A nanobody against a helical face of RidA

An alanine near the end of a helix marked the centre of the binding site on RidA, an enamine deaminase from an unclassified Arthrobacter. With only a methyl group for a side chain, it left the neighbouring backbone open to a partner, in this case a nanobody of 114 residues. All structures and outcomes here were computed predictions, unchecked by experiment.

Target sequence: MKRKLEAATVGPFSAGIISDGICYLSAQGGLDPMTGDVVPGGIRAETRQAMENIAAILASGGMTLDDVLTVTCYLTDISEWPAMNEEYASHFGADQILPARTAVAVAALPLNLRIEIAATARAPR

Starting nanobody: QVQLQESGGGLVQAGGSLRLSCAASGSTSGIRFMGWYRQAPGKQREFVAISWGGAGLFAGSVKGRFTISRDNAKNTVYLQMNSLEPEDTAVYYCNVSTYTDMYWGQGTQVTVSA

Backbone model:
Amino acid sequence: MKRKLEAATVGPFSAGIISDGICYLSAQGGLDPMTGDVVPGGIRAETRQAMENIAAILASGGMTLDDVLTVTCYLTDISEWPAMNEEYASHFGADQILPARTAVAVAALPLNLRIEIAATARAPR
Amino acid sequence: QVQLQESGGGLVQAGGSLRLSCAASGSTSGIRFMGWYRQAPGKQREFVAISWGGAGLFAGSVKGRFTISRDNAKNTVYLQMNSLEPEDTAVYYCNVSTYTDMYWGQGTQVTVSA
């Protein structure tokens, strides 16, 4: 059965949807969870905050980053990919099986974000 | 292994307030998120709130009424529950997690009477 994560959102979407043992997360950007503003510091800061926001939403559903299966990184400037990649990698341990990943450039993101990250994860049965 | 001890539950009339606390002990160095779930009779356990790095994330049903805070020196998380309603009646469970593991408390009963 389809069910939503109970974490509150501010838009017309769920934080995540669980069906058939898979959690489909709404994409997260580098938004400060206390203020809703884009964090300062450029692509590294936005990537760090997006990964932290994903981890928090997963935790609200009883999941961790170790449960992530797929990741899609949407960048507005592909030249920032190496800096994004270094920050992204720091959120995983050396022995973790890493998620499958796609990284692509897009024309724009909401709120002039530099990055949004979408993910799927295995969910509690 | 992380051990969790909840306290602060009890009986309160509708509109009242309670403050829950949960202290973590044991292997606490990897804890990133601390928070609360609840389970009402006959229902599944549901997310209430979590805290990390000064931030909080809340279930829609409690946002604006509940707040969450941490004392990292004591490895303790607090849930301030205001404007309590009978629907908030449940066993409240402390939860902590790392990026890879989750740990649960034994629960503390909160009962809100009309």

Numbering ran sequentially along each chain, following no antibody scheme. The alanine, target A59, lay under the binder's F33 in CDR1 and I50 in CDR2, while framework Y37 hydrogen-bonded to the backbone of target A59, S60 and G62. On either side, binder F58 and G60 paired with the backbone of target A8 and E6, and CDR3 reached target T64, L65 and D66. Each round mutated the parent, the best design so far.

Round 1 combined F58L and M102S. In CDR2, F58 had bonded through its backbone to target A8, and in CDR3, M102 had rested on target G62. If tested, the pair was expected to come out far behind the parent. No reliable binding mode emerged. Leucine can make the same backbone bond, so the cost probably lay in one or both side chains.

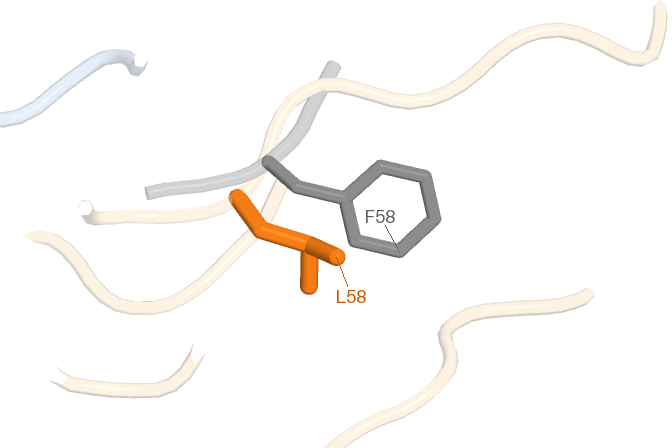
Binder F58L, with no target residue near enough to draw; close-ups show old side chains in gray, new ones in orange and target residues in blue. Each close-up shows one of several predicted models, with close polar atoms joined by dashes; the text counts only contacts that most of the models share.

Round 2 paired F33L with F58P, replacing the ring over target A55, A56 and A59 and the backbone partner of target A8. The predicted consequence was greatly weakened binding. The nanobody could not be placed with confidence. Proline lacks an amide hydrogen and leucine covers less surface than phenylalanine, so either could have been responsible.

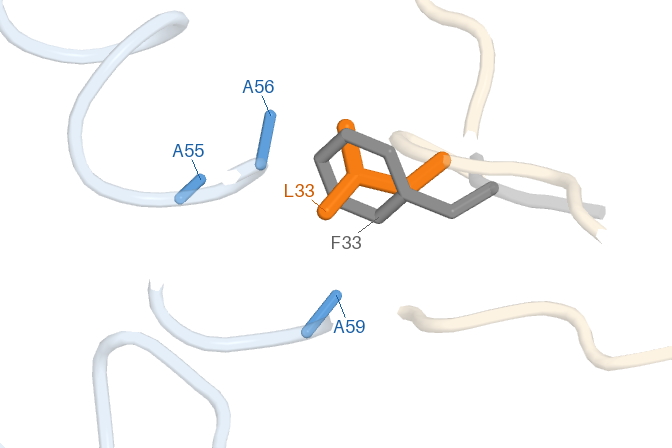
Binder F33L beside target A55, A56 and A59.

Round 3 made T100H in CDR3, where threonine had leaned on target D66. This mutation improved predicted affinity and was carried forward. Histidine kept the contact and added a hydrogen bond to the aspartate, the likely source of the gain. Elsewhere, binder W52 met target E52, and binder A55 left target M34.

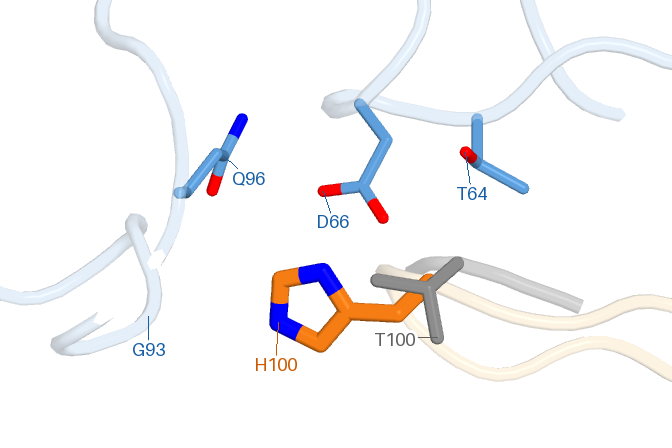
Binder T100H with target T64, D66, G93 and Q96.

Round 4 introduced G54S, S97K and D101S at loop positions that had only grazed target M34, A59 and T64, respectively. If these went ahead, the parent was expected to remain by far the better binder. No convincing complex formed. A long lysine may have crowded the helix, but its effect was not isolated.

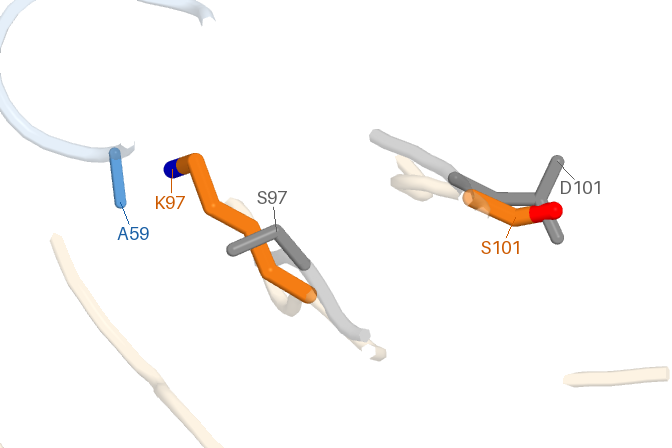
Binder S97K and D101S with target A59.

Round 5 brought together F33E, F58V and M102Q. The old residues had met the target's helical alanines, its A8 backbone, and its A59 and G62, respectively. Should all three be made, recognition was predicted to deteriorate sharply. The binding geometry became uncertain, plausibly because charged and polar groups suited the largely nonpolar patch poorly.

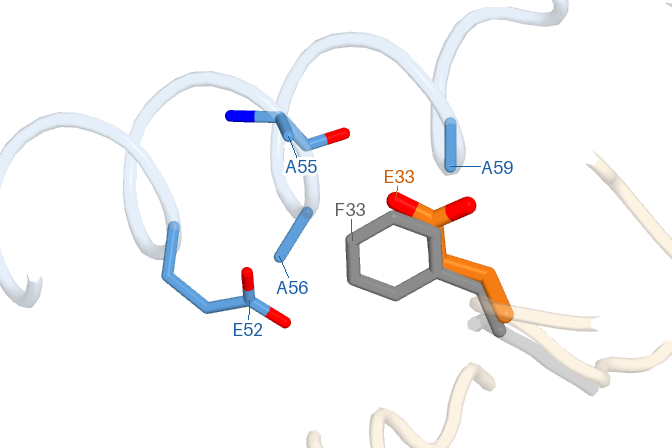
Binder F33E, overlaid on the parent's pose, with target E52, A55, A56 and A59.

Round 6 joined I50Y to Y99F. I50 had touched target A56 and A59, while Y99 in CDR3 had lain against target A55 and L65 and bonded through its backbone to T64 and L65. In a test, this variant was expected to trail the parent by a wide margin. It had no dependable placement to show which mutation mattered.

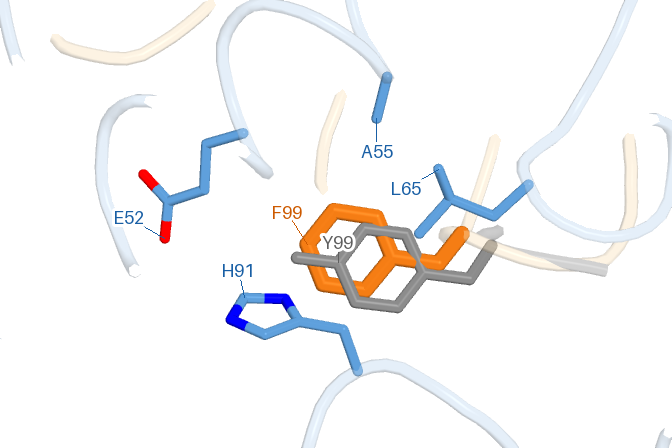
Binder Y99F among target E52, A55, L65 and H91.

Round 7 made I50Y alone, again replacing the isoleucine over target A56 and A59. The computed result was much weaker binding, with no settled orientation on the target. This mutation therefore sufficed for a large loss, perhaps because the ring lacked room among its neighbours in this parent.

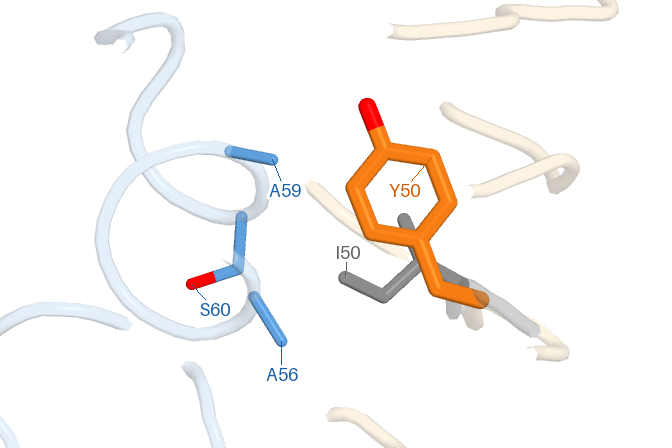
Binder I50Y beside target A56, A59 and S60.

Round 8 combined I50N, over the same alanines, with A59F, where the binder's own alanine had touched target E6. The pair greatly lowered predicted affinity, and no trustworthy complex emerged. Asparagine may have given up nonpolar contact, or phenylalanine may have crowded the paired backbones.

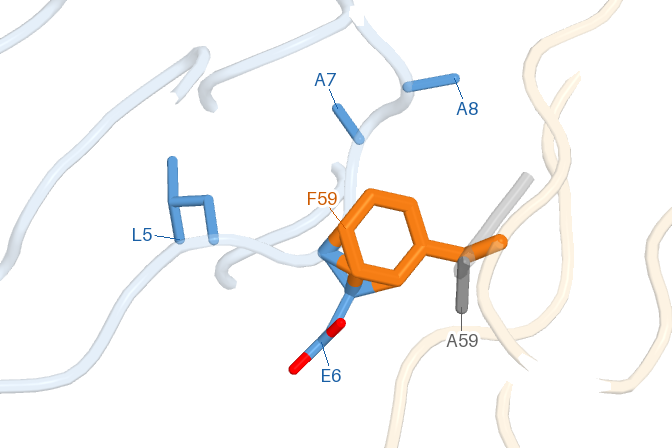
Binder A59F with target L5, E6, A7 and A8.

Round 9 made I50Y, W52Y and Y99F. I50 had covered target A56 and A59, W52 had met target P33, E52 and A56, and Y99 had engaged target A55, T64 and L65. With these in place, the parent was predicted to be far outperformed, and all three were kept.

Y50 hydrogen-bonded to the backbone of target A59 and lay against A59 and S60. Y52 retained the tryptophan's contacts and bonded to target N53. F99 lost the bond to target T64, kept its hold on A55 and L65, and reached H91. Only W52Y separated this variant from that of round 6, so it was decisive in this setting, although it was never tried alone. A smaller ring at 52 may have made room for tyrosine at 50.

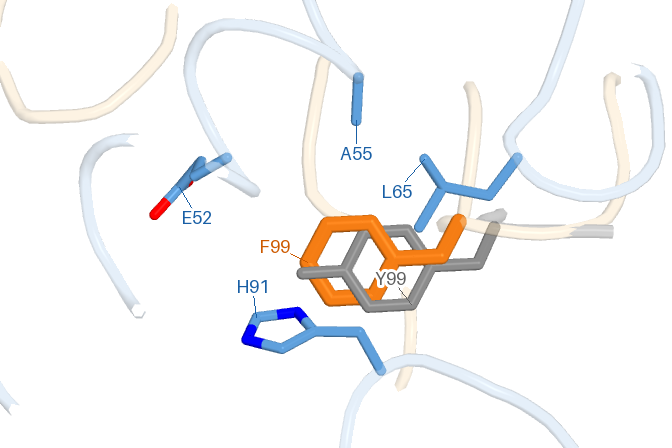
Binder Y99F with target E52, A55, L65 and H91.

Round 10 introduced S97A and D101K in CDR3. The serine had brushed target A59 and T64, and the aspartate only T64. Were both made, recognition was expected to improve, and the variant became the parent. A97 and K101 still only skimmed target A59 and T64, respectively, so the contacts did not explain the gain.

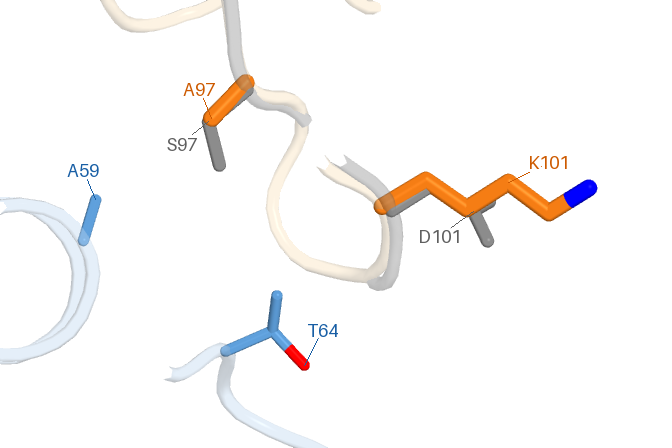
Binder S97A and D101K near target A59 and T64.

Round 11 combined F33I, Y52L and F58Y. F33 had covered target E52, A55 and A56, Y52 had bridged target P33 and the helix, and F58 had paired with target A8. If tested, the variant was expected to fall far behind the parent. Its position on the target was unresolved, possibly because two flat rings had given way to branched side chains.

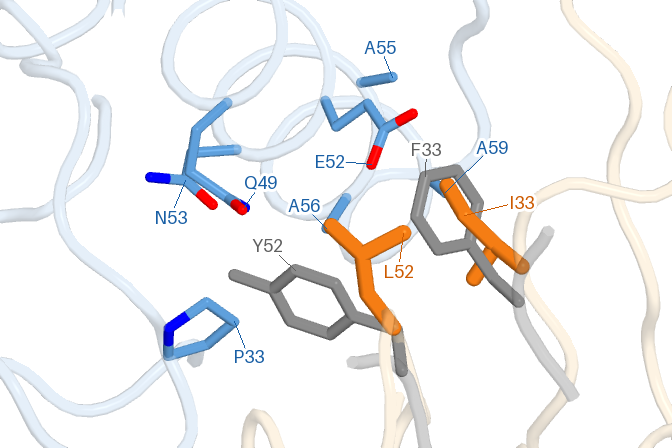
Binder Y52L and F33I with target residues including P33, E52, N53, A55 and A56.

Round 12 made A59S at the binder alanine adjoining target E6. The predicted consequence was essentially preserved binding, and the parent was retained. Serine made the same contact, its small hydroxyl apparently neither helping nor intruding.

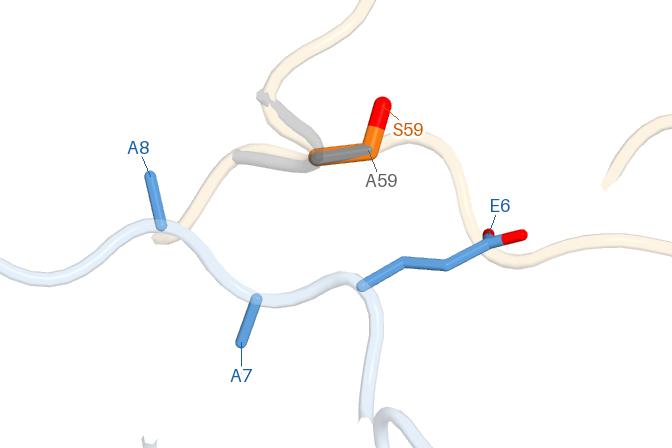
Binder A59S beside target E6, A7 and A8.

Round 13 paired Y52D with H100L. Y52 had hydrogen-bonded to target N53, and H100 to target D66 and the backbone of H91. These mutations severely weakened modelled affinity and left no credible binding mode. Aspartate could have been repelled by target E52, while leucine could not supply the histidine's hydrogen bonds.

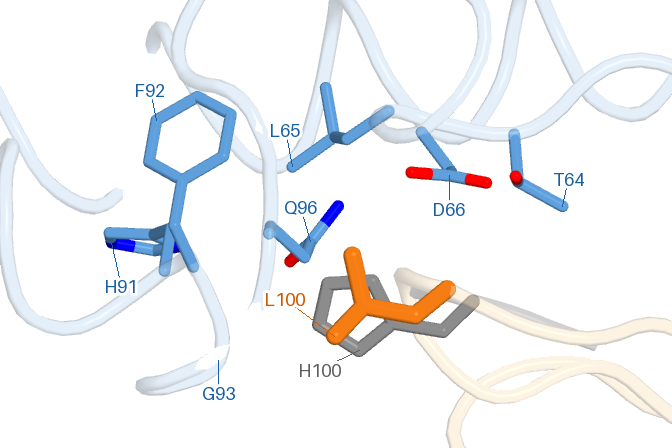
Binder H100L with target residues including T64, L65, D66 and H91.

Round 14 made F33W, enlarging the ring over target E52, A55 and A56. If this went ahead, the parent was predicted to be much the better binder. Tryptophan kept both alanine contacts, but neither it nor binder Y52 rested on target E52. The wider indole probably disturbed the fit of the adjacent rings.

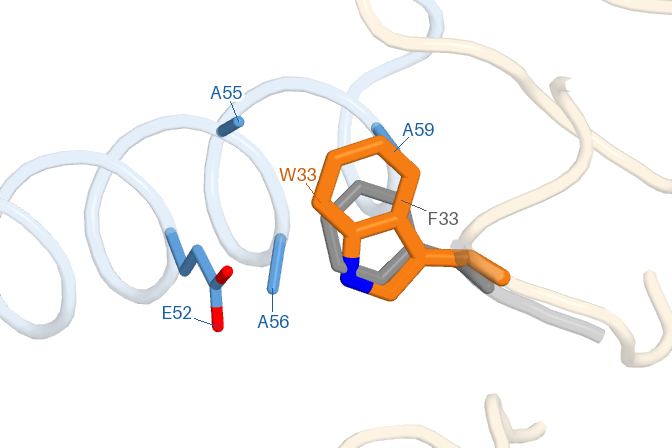
Binder F33W over target E52, A55, A56 and A59.

Round 15 combined G54N and F58M in CDR2, where glycine had scarcely reached target M34 and phenylalanine had paired with target A8. Should both be made, recognition was expected to decline steeply. N54 settled against target M34 and M58 kept the backbone bond, so the contacts gave no explanation. The loop may have depended on glycine's flexibility or the ring's support.

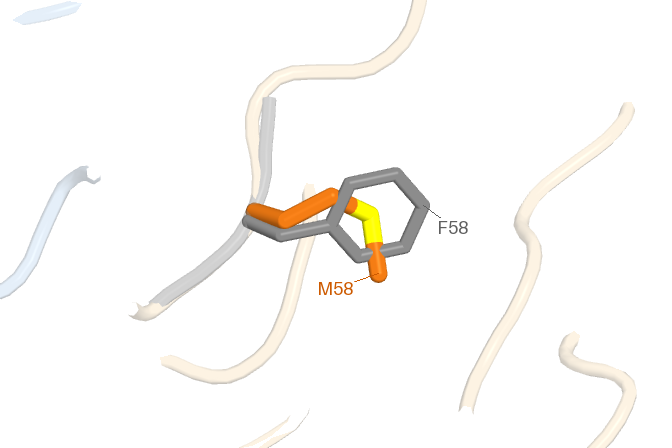
Binder F58M, with no target residue close enough to show.

Round 16 made R32E in CDR1, where arginine had lightly touched target E52. Put to a test, it was expected to finish far behind the parent. The new carboxylate lay close to that glutamate, and binder F33 and Y52 both lost contact with it. Repulsion between like charges was the probable cause.

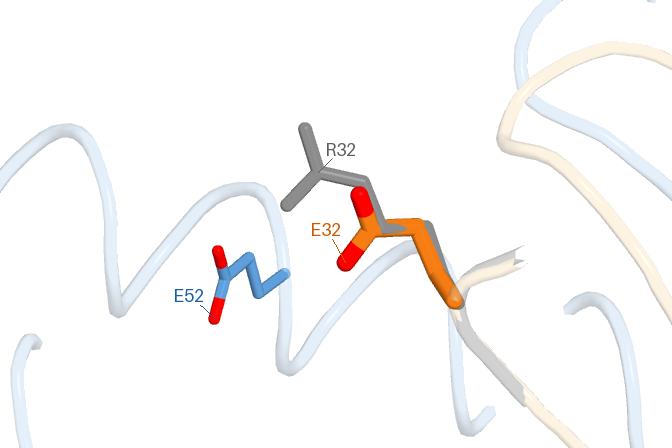
Binder R32E near target E52.

Round 17 introduced Y52R, F99M and K101L. Y52 had engaged target P33, E52, N53 and A56, F99 had sat among target E52, A55, L65 and H91, and K101 had grazed target T64. The computed effect was a large loss of binding. No well-defined complex remained, perhaps because flexible chains could not stand in for the two rings.

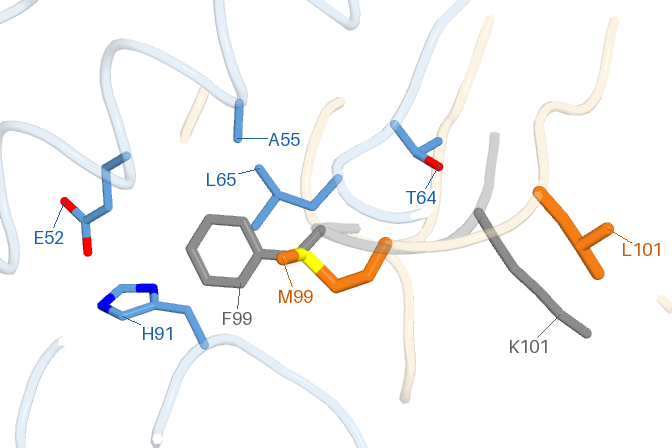
Binder F99M and K101L with target E52, A55, T64, L65 and H91.

Round 18 made Y50I, Y52W and F99Y, reversing round 9 in the later parent. Y50 had bonded to target A59, Y52 to N53 and F99 to L65. The reversal weakened predicted affinity and was not kept. I50 touched target A59 but lost the backbone bond and the S60 contact. W52 still bonded to target N53, and Y99 gained a bond to target E52, so position 50 seemed the likeliest source of the loss, though it was not isolated.

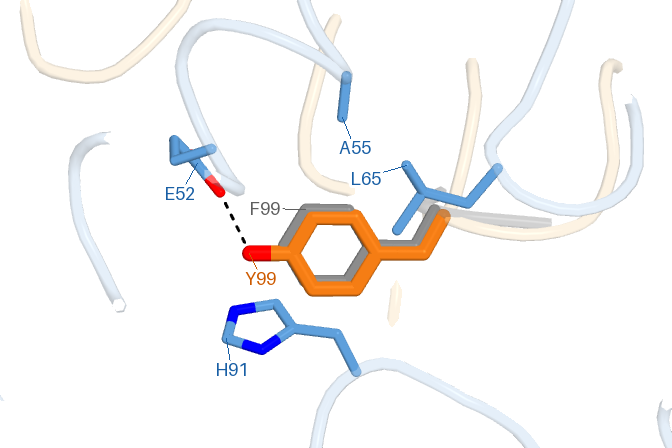
Binder F99Y among target E52, A55, L65 and H91.

The best design was that of round 10. It carried I50Y, W52Y, S97A, Y99F, T100H and D101K, and was predicted to bind far better than the starting nanobody, through a confidently modelled interface.

Final nanobody: QVQLQESGGGLVQAGGSLRLSCAASGSTSGIRFMGWYRQAPGKQREFVAYSYGGAGLFAGSVKGRFTISRDNAKNTVYLQMNSLEPEDTAVYYCNVATFHKMYWGQGTQVTVSA

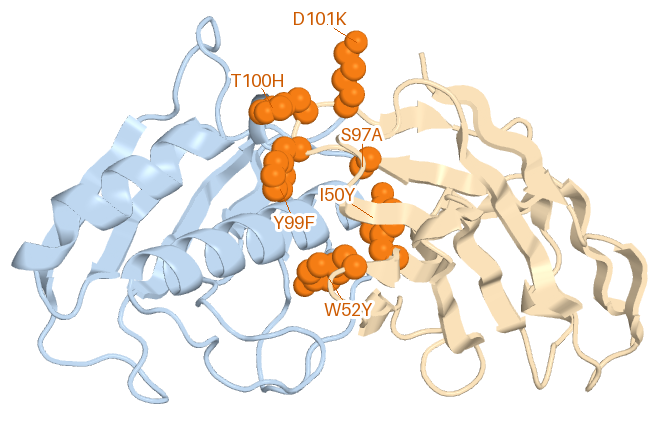
The final complex, with the target pale blue, the binder pale orange and side chains changed from the start as orange spheres.

For this target, the predictions favored aromatic rings of matched size over the alanine-rich helix: phenylalanine at binder 33, tyrosines together at 50 and 52, and with them phenylalanine at 99 against target L65 and H91. Hydrogen bonds framed this core, from binder Y37 and Y50 to the backbone at the helix end, from H100 to target D66, and from the main chain at binder 58, 60 and 99. Alanine or serine served at binder 59, and A97 with K101 helped as a pair.

The predictions disfavored an acid at binder 32 near target E52, tryptophan at 33, and tyrosine at 50 beside tryptophan at 52. Variants that replaced binder G54, F58 or M102, or removed the ring at 33, 52 or 99, also fared poorly, though always in company with other mutations.